# A minibinder at the surface of a carboxymuconolactone decarboxylase-like protein

The surface we are looking at is made of a helix and several nearby loops, with hydrophobic side chains lying beside polar and charged ones. It belongs to our target, a carboxymuconolactone decarboxylase-like domain-containing protein from Gammaproteobacteria.

Here is the target: MGHNVINIPADEHTVSRLSTPEEASLQQETLEALESVRMNGKLAEVYLQFANSEHALRAYLHMEQALAGGSLSKTETEAIKLWVSQQTGCDYCLSVHTFKSKQAGLNAEQQRALRKGEPTGDSRIDCMLKVAQALMQVRGKLPEALLAEARETGLSDENLVDLTMAISTIYFTNLTNHINDSISSLPPAPDLS

And here is the starting binder, 93 residues long: MKITASELRKLLASGDKEAAASKLANYFPYGGDNLSDSTLEKAAKYDGVSVDEYNKQSAEEAEEEAKELAEKYSDEQLDRMIDAMEMFNASDD

Structure prediction before any mutation:
Amino acid sequence: MGHNVINIPADEHTVSRLSTPEEASLQQETLEALESVRMNGKLAEVYLQFANSEHALRAYLHMEQALAGGSLSKTETEAIKLWVSQQTGCDYCLSVHTFKSKQAGLNAEQQRALRKGEPTGDSRIDCMLKVAQALMQVRGKLPEALLAEARETGLSDENLVDLTMAISTIYFTNLTNHINDSISSLPPAPDLS
Amino acid sequence: MKITASELRKLLASGDKEAAASKLANYFPYGGDNLSDSTLEKAAKYDGVSVDEYNKQSAEEAEEEAKELAEKYSDEQLDRMIDAMEMFNASDD
Repeated sequence: MGHNVINIPADEHTVSRLSTPEEASLQQETLEALESVRMNGKLAEVYLQFANSEHALRAYLHMEQALAGGSLSKTETEAIKLWVSQQTGCDYCLSVHTFKSKQAGLNAEQQRALRKGEPTGDSRIDCMLKVAQALMQVRGKLPEALLAEARETGLSDENLVDLTMAISTIYFTNLTNHINDSISSLPPAPDLS
Repeated sequence: MKITASELRKLLASGDKEAAASKLANYFPYGGDNLSDSTLEKAAKYDGVSVDEYNKQSAEEAEEEAKELAEKYSDEQLDRMIDAMEMFNASDD
């Protein structure tokens, strides 16, 4: 599947491994939740594919809404989502979150640093990345020294819990898109090499 | 009304950098009208530049990205990418 990463999304538009339920077939509660991600009257097809489990989709959408109203800025949440998407290798998610990180004010150099796991120059984002890396890449409890560093940087307990919510929500979409082998119509994320 | 791939190529070739920057900013979400005032101020502060300089740099990045896409992709592919970008910009939440 990695060798089939296609730079031209149009030819792969119809390739989806999960079924695509008709929007009209969904439960009313699911339709209501989907309004939070309807964009210019349209839904990205992946949400219909996620709706093969309507309860899972609703839970994910509610977590995203809670995250959006939470203690992290949009810039901070997109930074985390971009980094996690690189770690899981989700090309669909990389294209989406490259685009959204630009909307959130992360410049090309910062986006490249995030994807490489390097400092962006924003002390809060950089510390959140250290915490995320420890949580996702190193088994076990968060080191005491890193927790102390996070607090010295100014990350509150609410920020730390919201960080885990950001990781969880993007991980849900990263992994589900790997099952689906999702293809984005957005430009692909830039080559890092 | 969204730009077509043909209009994008014409705009890039025109040499009118102000018209290109203004139009491309509507489709390539770098700075300017695509960011809230607070996000824009924070982004400029991170770069160590004024908001005006941030917007200028953003316009240059948008033009460079558009040129790279126009070089690499067909008009049909570019039209599909523009459609997707317009959709994601309209949601802006």

Every structure and every change in binding here comes from computation, not experiment. Each design is built on the best one so far, which I call the template. Replacements are always in the binder.

## Binder helices 5, 2 and 3

We begin with Q to R at position 77, in helix 5. The predicted direction of binding is downward. Q77 rests against target I8, whereas arginine reaches target D11 and hydrogen-bonds to the backbone of S185 and L186. But the binder shifts, and its Y30 lets go of target K102, so the local gain may be paid for elsewhere.

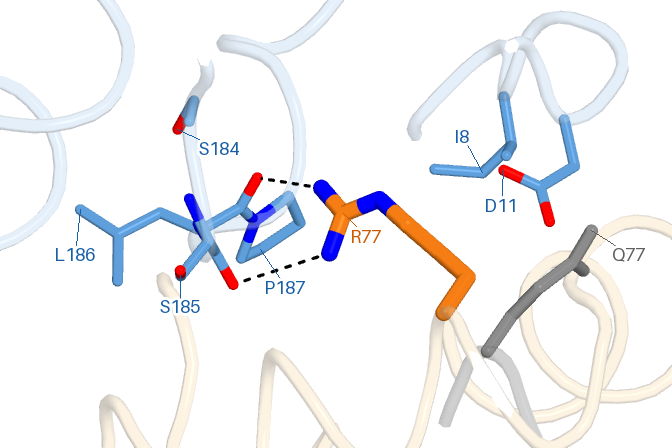
Q to R at position 77, with the old side chain gray, the new one orange and target residues, including I8, D11, S185 and L186, blue. These views use one predicted model apiece and draw its polar contacts as dashes; the text counts only contacts that most of the models share.

Next come P to Y at position 29, in helix 2, and A to Q at position 43, in helix 3. Relative to the template, this design is predicted to bind better. P29 touches target F99 and Q103. In a shifted pose, tyrosine spreads across target S95, T98, F99 and P187 through P190, hydrogen-bonding to the backbone of S95 and P187.

A43 only grazes target G105, while glutamine lies along G105 to N107 and hydrogen-bonds to the backbone of K102 and L106. Its own backbone bonds to target N107. We cannot divide the credit, and both replacements enter the template.

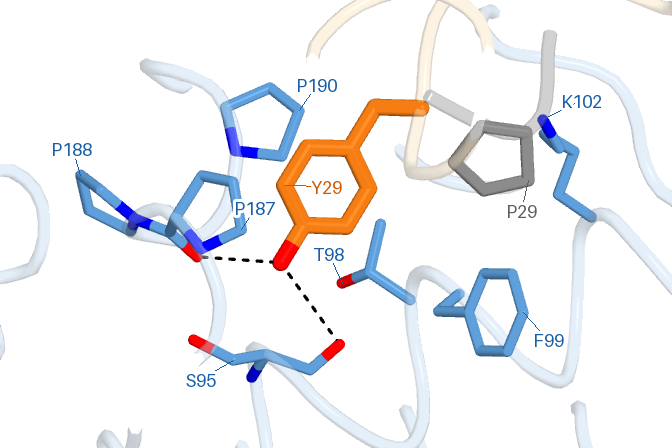
P to Y at position 29, with the old binder overlaid on the new pose, near target S95, F99 and P187.

Now we build Y to Q at position 29. The modelled binder is neither clearly stronger nor weaker, and tyrosine stays. Glutamine gives up most of the ring's contacts, but still touches target P187 and hydrogen-bonds to the backbone of P188. Apparently the broad aromatic footprint is dispensable.

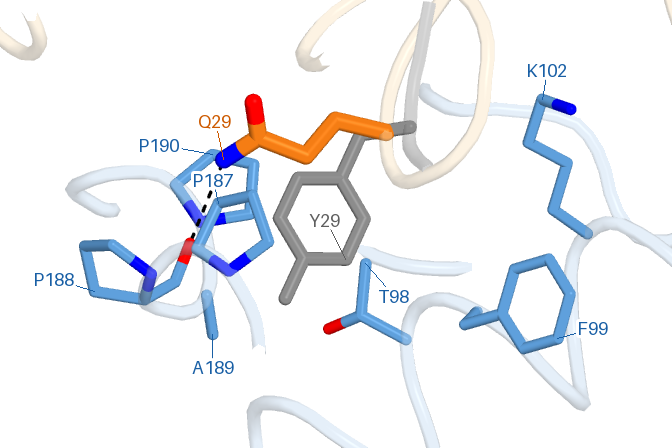
Y to Q at position 29, near target F99, P187 and P188.

Next door in helix 2, take F to G at position 28. Predicted binding goes sharply downward. Phenylalanine nestles among target F99, L186 and P187, while glycine hardly reaches F99 and Q103. The binder moves, bringing its K2 near the like-charged target K42. I infer that the ring anchors helix 2 on this hydrophobic patch.

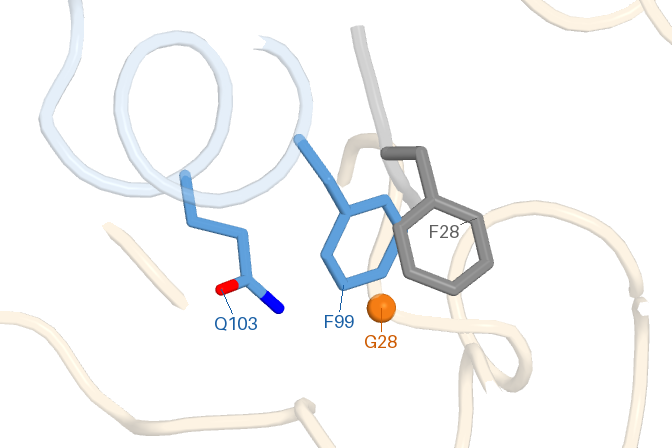
F to G at position 28, with the old binder overlaid on the new pose, beside target F99 and Q103.

What about Q to W at position 43? Relative to the template, it is expected to bind far worse. Tryptophan still covers target G105 to N107, but the hydrogen bonds from this position to K102, L106 and N107 disappear. This stretch seems to need a polar partner more than bulk.

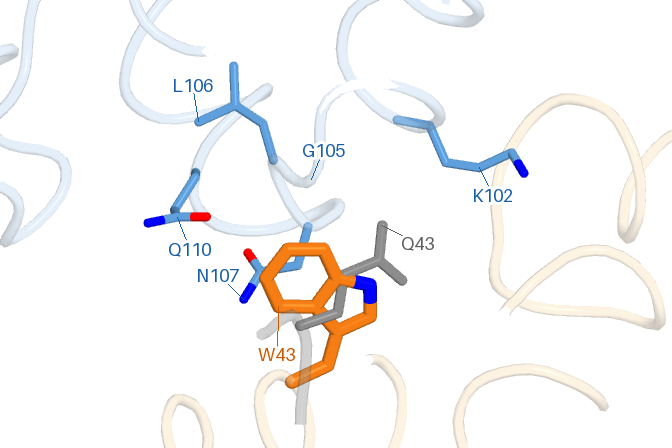
Q to W at position 43, near target K102, G105, L106 and N107.

## Helix 5 and the binder's tail

We build M to L at position 81, in helix 5, and get a much weaker predicted binder. Leucine keeps methionine's contact with target P187 and adds I8, so local contacts do not explain the drop. Perhaps the branched side chain fits less easily than flexible methionine.

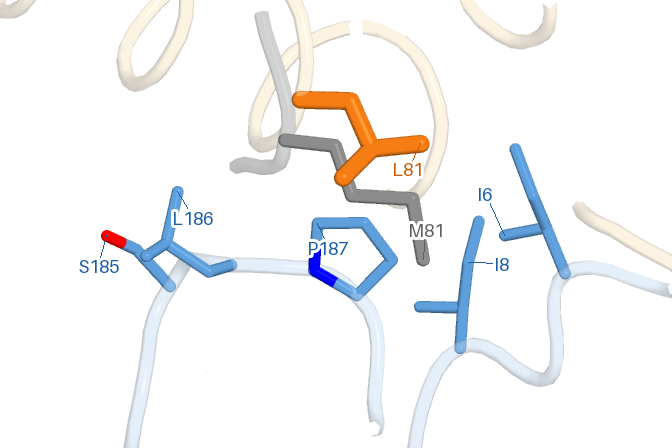
M to L at position 81, near target I8, L186 and P187.

At the binder's C terminus, we try D to G at position 93. The computed direction of binding is downward. Neither residue holds steadily to the target. Elsewhere, binder N26 and Y29 lose hydrogen bonds to target K102 and S95 respectively, but the link to the tail is unclear.

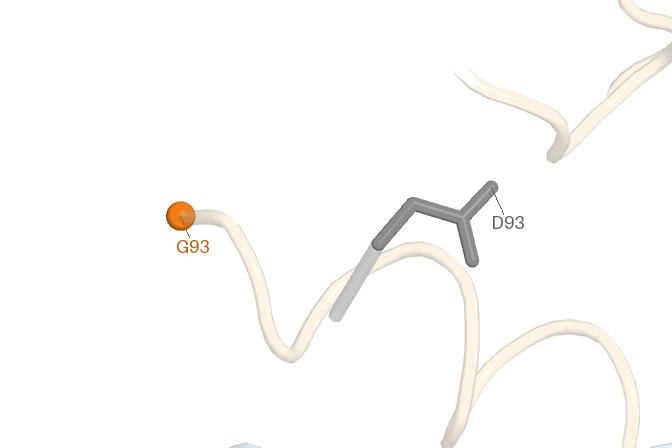
D to G at position 93, with the old binder overlaid on the new pose and no target residue close enough to draw.

## Along helix 2

Now take A to I at position 25. Relative to the template, this design is predicted to bind better, and we carry it forward. Neither residue makes lasting contact with the target, but binder L69 gains target P187 and binder M81 gains target L186. The larger side chain may act indirectly, through the binder's own packing. Notice that the same N26 and Y29 hydrogen bonds vanish here too, so they seem expendable.

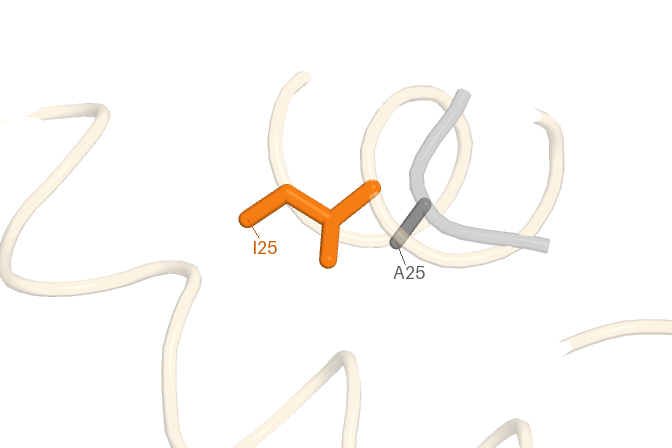
A to I at position 25, with no target residue close enough to draw.

From that template we build Y to P at position 30. It is much the weaker binder in the prediction. Tyrosine leans on target P190, whereas proline meets N107, A108 and Q111, and binder Y29 comes away from target T98 and F99. Proline restricts the backbone and lacks an amide hydrogen, so it plausibly distorts this end of the helix.

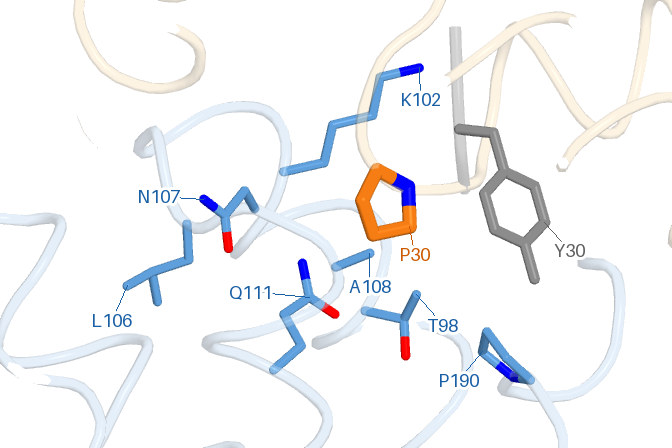
Y to P at position 30, near target N107, A108, Q111 and P190.

Then comes Y to W at position 27. The predicted direction of binding is upward, and tryptophan joins the template. Both residues hydrogen-bond to target K102 through their backbone, but tryptophan also settles against target F99. The larger ring probably buries more hydrophobic surface, although binder L69 loses target P187.

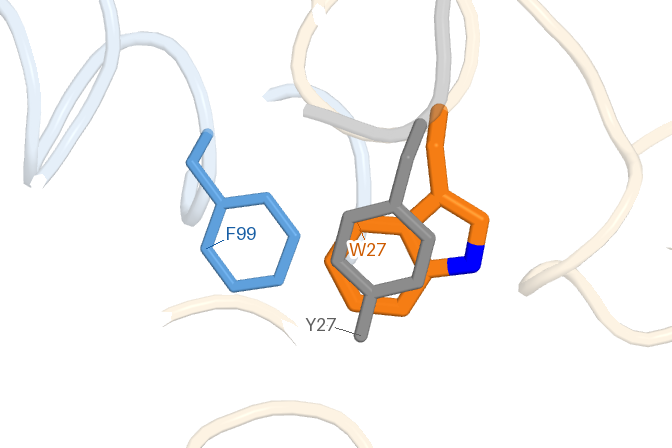
Y to W at position 27, beside target F99.

We turn to F to Q at position 28. Relative to the template, it is expected to bind far worse. Phenylalanine meets target F99, L186 and P187, but with glutamine the binder cannot be placed reliably, so I have no new contacts to describe. A polar amide is presumably a poor match for that patch.

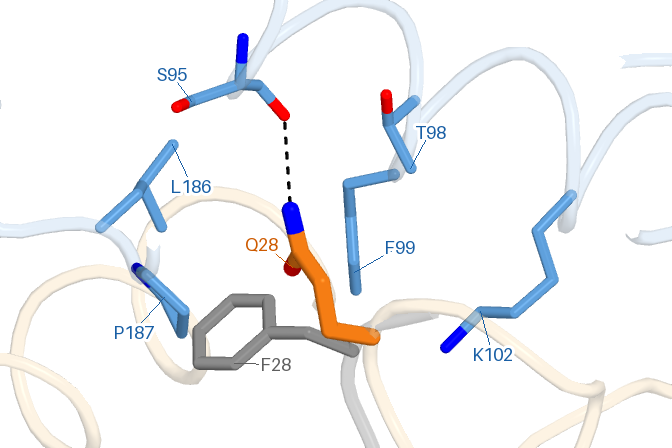
F to Q at position 28, near target F99, L186 and P187.

## Around the target's C-terminal loop and beyond

Our next design combines A to N at position 84, in helix 5, with D to Y at position 93. It is the weaker binder in the model. Alanine touches target S185; asparagine hydrogen-bonds to it and also reaches L186. The previously free tail now meets target K74, K100 and Q103. These added contacts do not explain the decline, and we cannot assign it to either replacement.

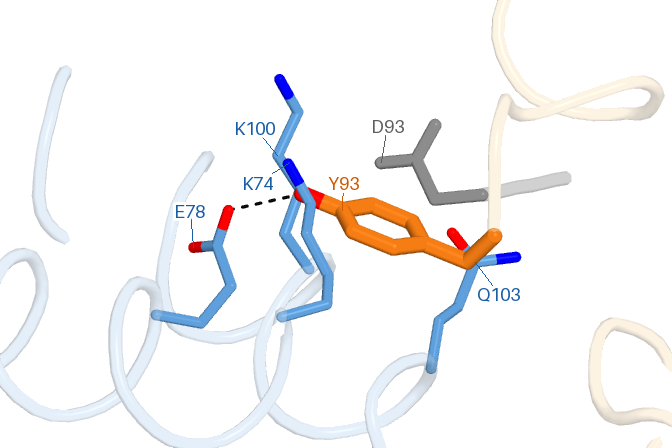
D to Y at position 93, near target K74, E78, K100 and Q103.

Take E to Q at position 65, in helix 4, together with M to I at position 81. Computed binding heads steeply downward. Position 65 trades target P190 for I6, and position 81 keeps target P187 but loses L186. The binder repositions, taking its Y29 off target T98 and F99. Branching at 81 may again be unwelcome, though this pair does not isolate it.

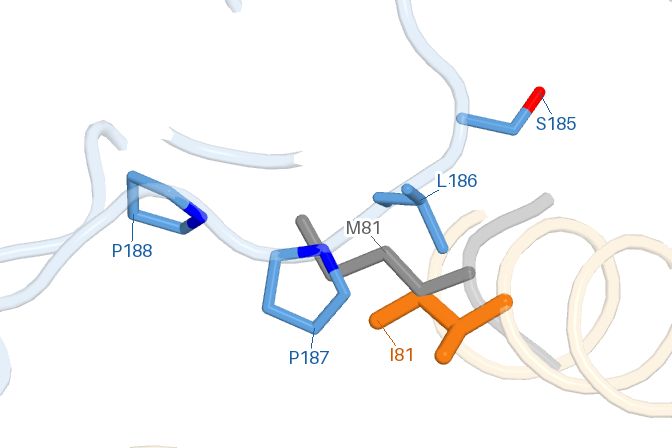
M to I at position 81, near target S185 through P188.

Now pair F to G at position 28 with Y to F at position 29. Relative to the template, the prediction is far worse binding. Glycine loses target L186 and P187 and merely brushes F99 and K102. F29 keeps most of tyrosine's contacts, losing target S95 and the hydrogen bond to P187. Given its earlier effect alone, glycine is the likelier cause.

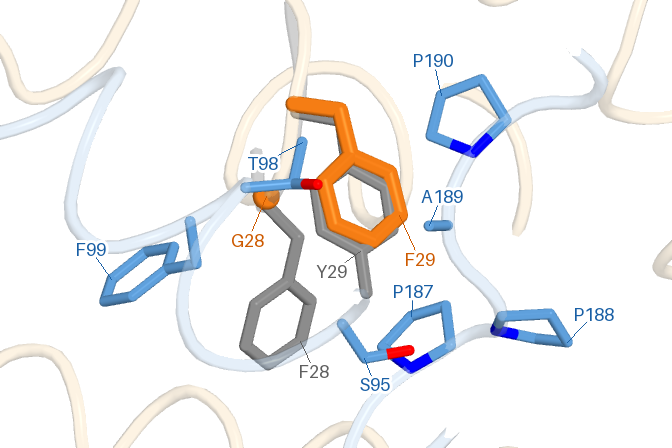
F to G at position 28 and Y to F at position 29, near target T98, F99 and P187 through P190.

We then build Y to F at position 29 with E to I at position 61, in helix 4. The modelled binder is about as strong as the template, which we keep. F29 again lacks the hydrogen bond to target P187. Isoleucine gives up glutamate's salt bridge to target R112 and finds no stable partner. Neither interaction looks essential, unless the replacements offset each other.

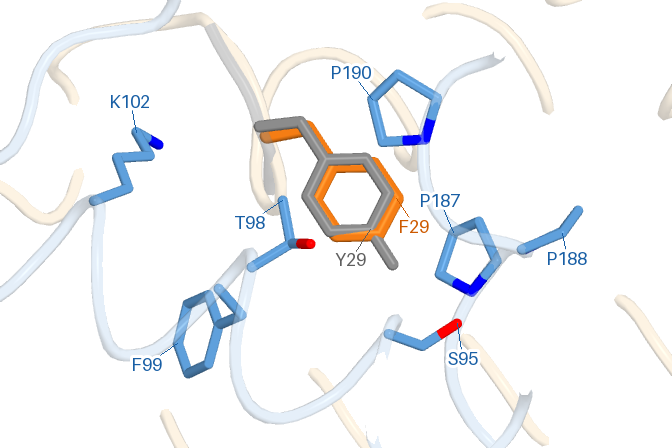
Y to F at position 29, near target S95, F99, P187 and P190.

Back in helix 5, consider M to V at position 87. The expected direction of binding is downward. Methionine spans target M39 and K42, while valine reaches only K42. The binder slides, and its Y29 loses target F99 and A189. Valine may simply be too short, and it is also less suited to a helix.

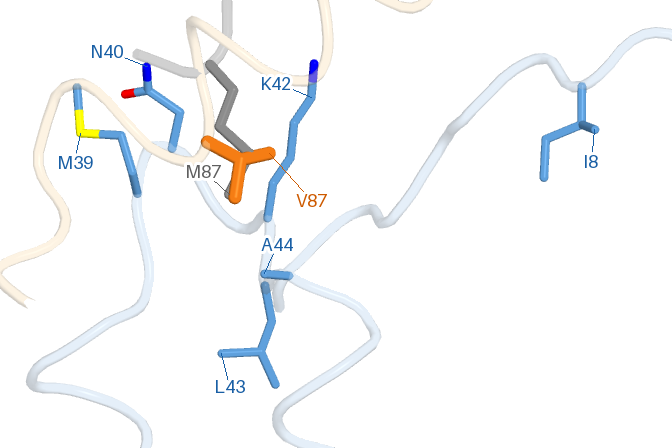
M to V at position 87, near target M39, N40 and K42.

In the same helix, we try M to G at position 81. Relative to the template, it is predicted to bind far worse. Methionine lies against target L186 and P187, but glycine only skims S185. The pose changes, and binder W27 loses its hydrogen bond to target K102. Removing the side chain probably leaves a gap and may loosen the helix.

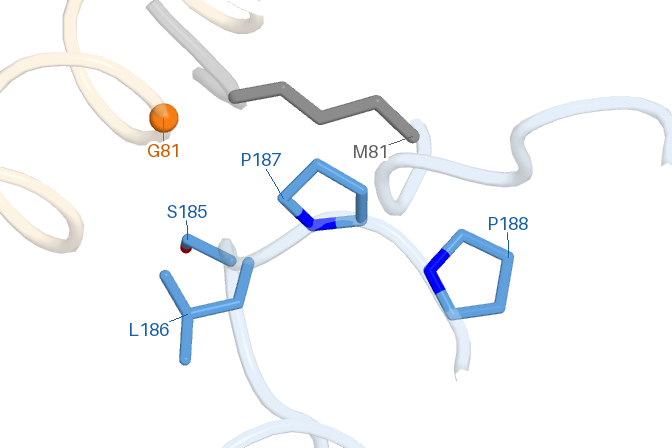
M to G at position 81, near target S185 through P188.

## The whole interface

The best design overall is this one: MKITASELRKLLASGDKEAAASKLINWFYYGGDNLSDSTLEKQAKYDGVSVDEYNKQSAEEAEEEAKELAEKYSDEQLDRMIDAMEMFNASDD

It carries A to I at position 25, Y to W at 27, P to Y at 29 and A to Q at 43. It is predicted to bind far better than the start, with a confidently modelled interface.

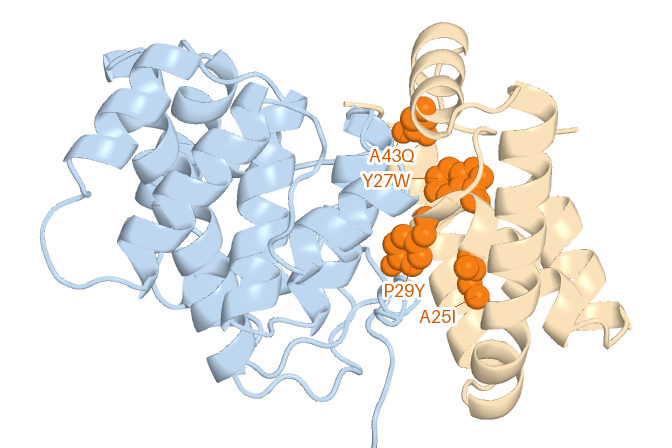
The final complex, with the target pale blue, the binder pale orange and the side chains that differ from the start as orange spheres.

So what does this target want? The predictions favor hydrophobic cover for target F99, L186 and P187, supplied by phenylalanine at binder position 28, tryptophan at 27 and flexible methionine at 81. Beside that patch, they favor glutamine at 43, hydrogen-bonding with target K102 and N107. They also prefer methionine's reach at 87, tyrosine over proline at 30, and isoleucine at 25, which seems to help indirectly. Position 29 is more forgiving: glutamine does about as well as tyrosine, as does phenylalanine when paired with isoleucine at 61.

The predictions argue against glycine or glutamine at 28, leucine or glycine at 81, tryptophan at 43, valine at 87, arginine at 77 and glycine at 93. And since added contacts can accompany weaker predicted binding, judge each replacement by what happens across the whole interface.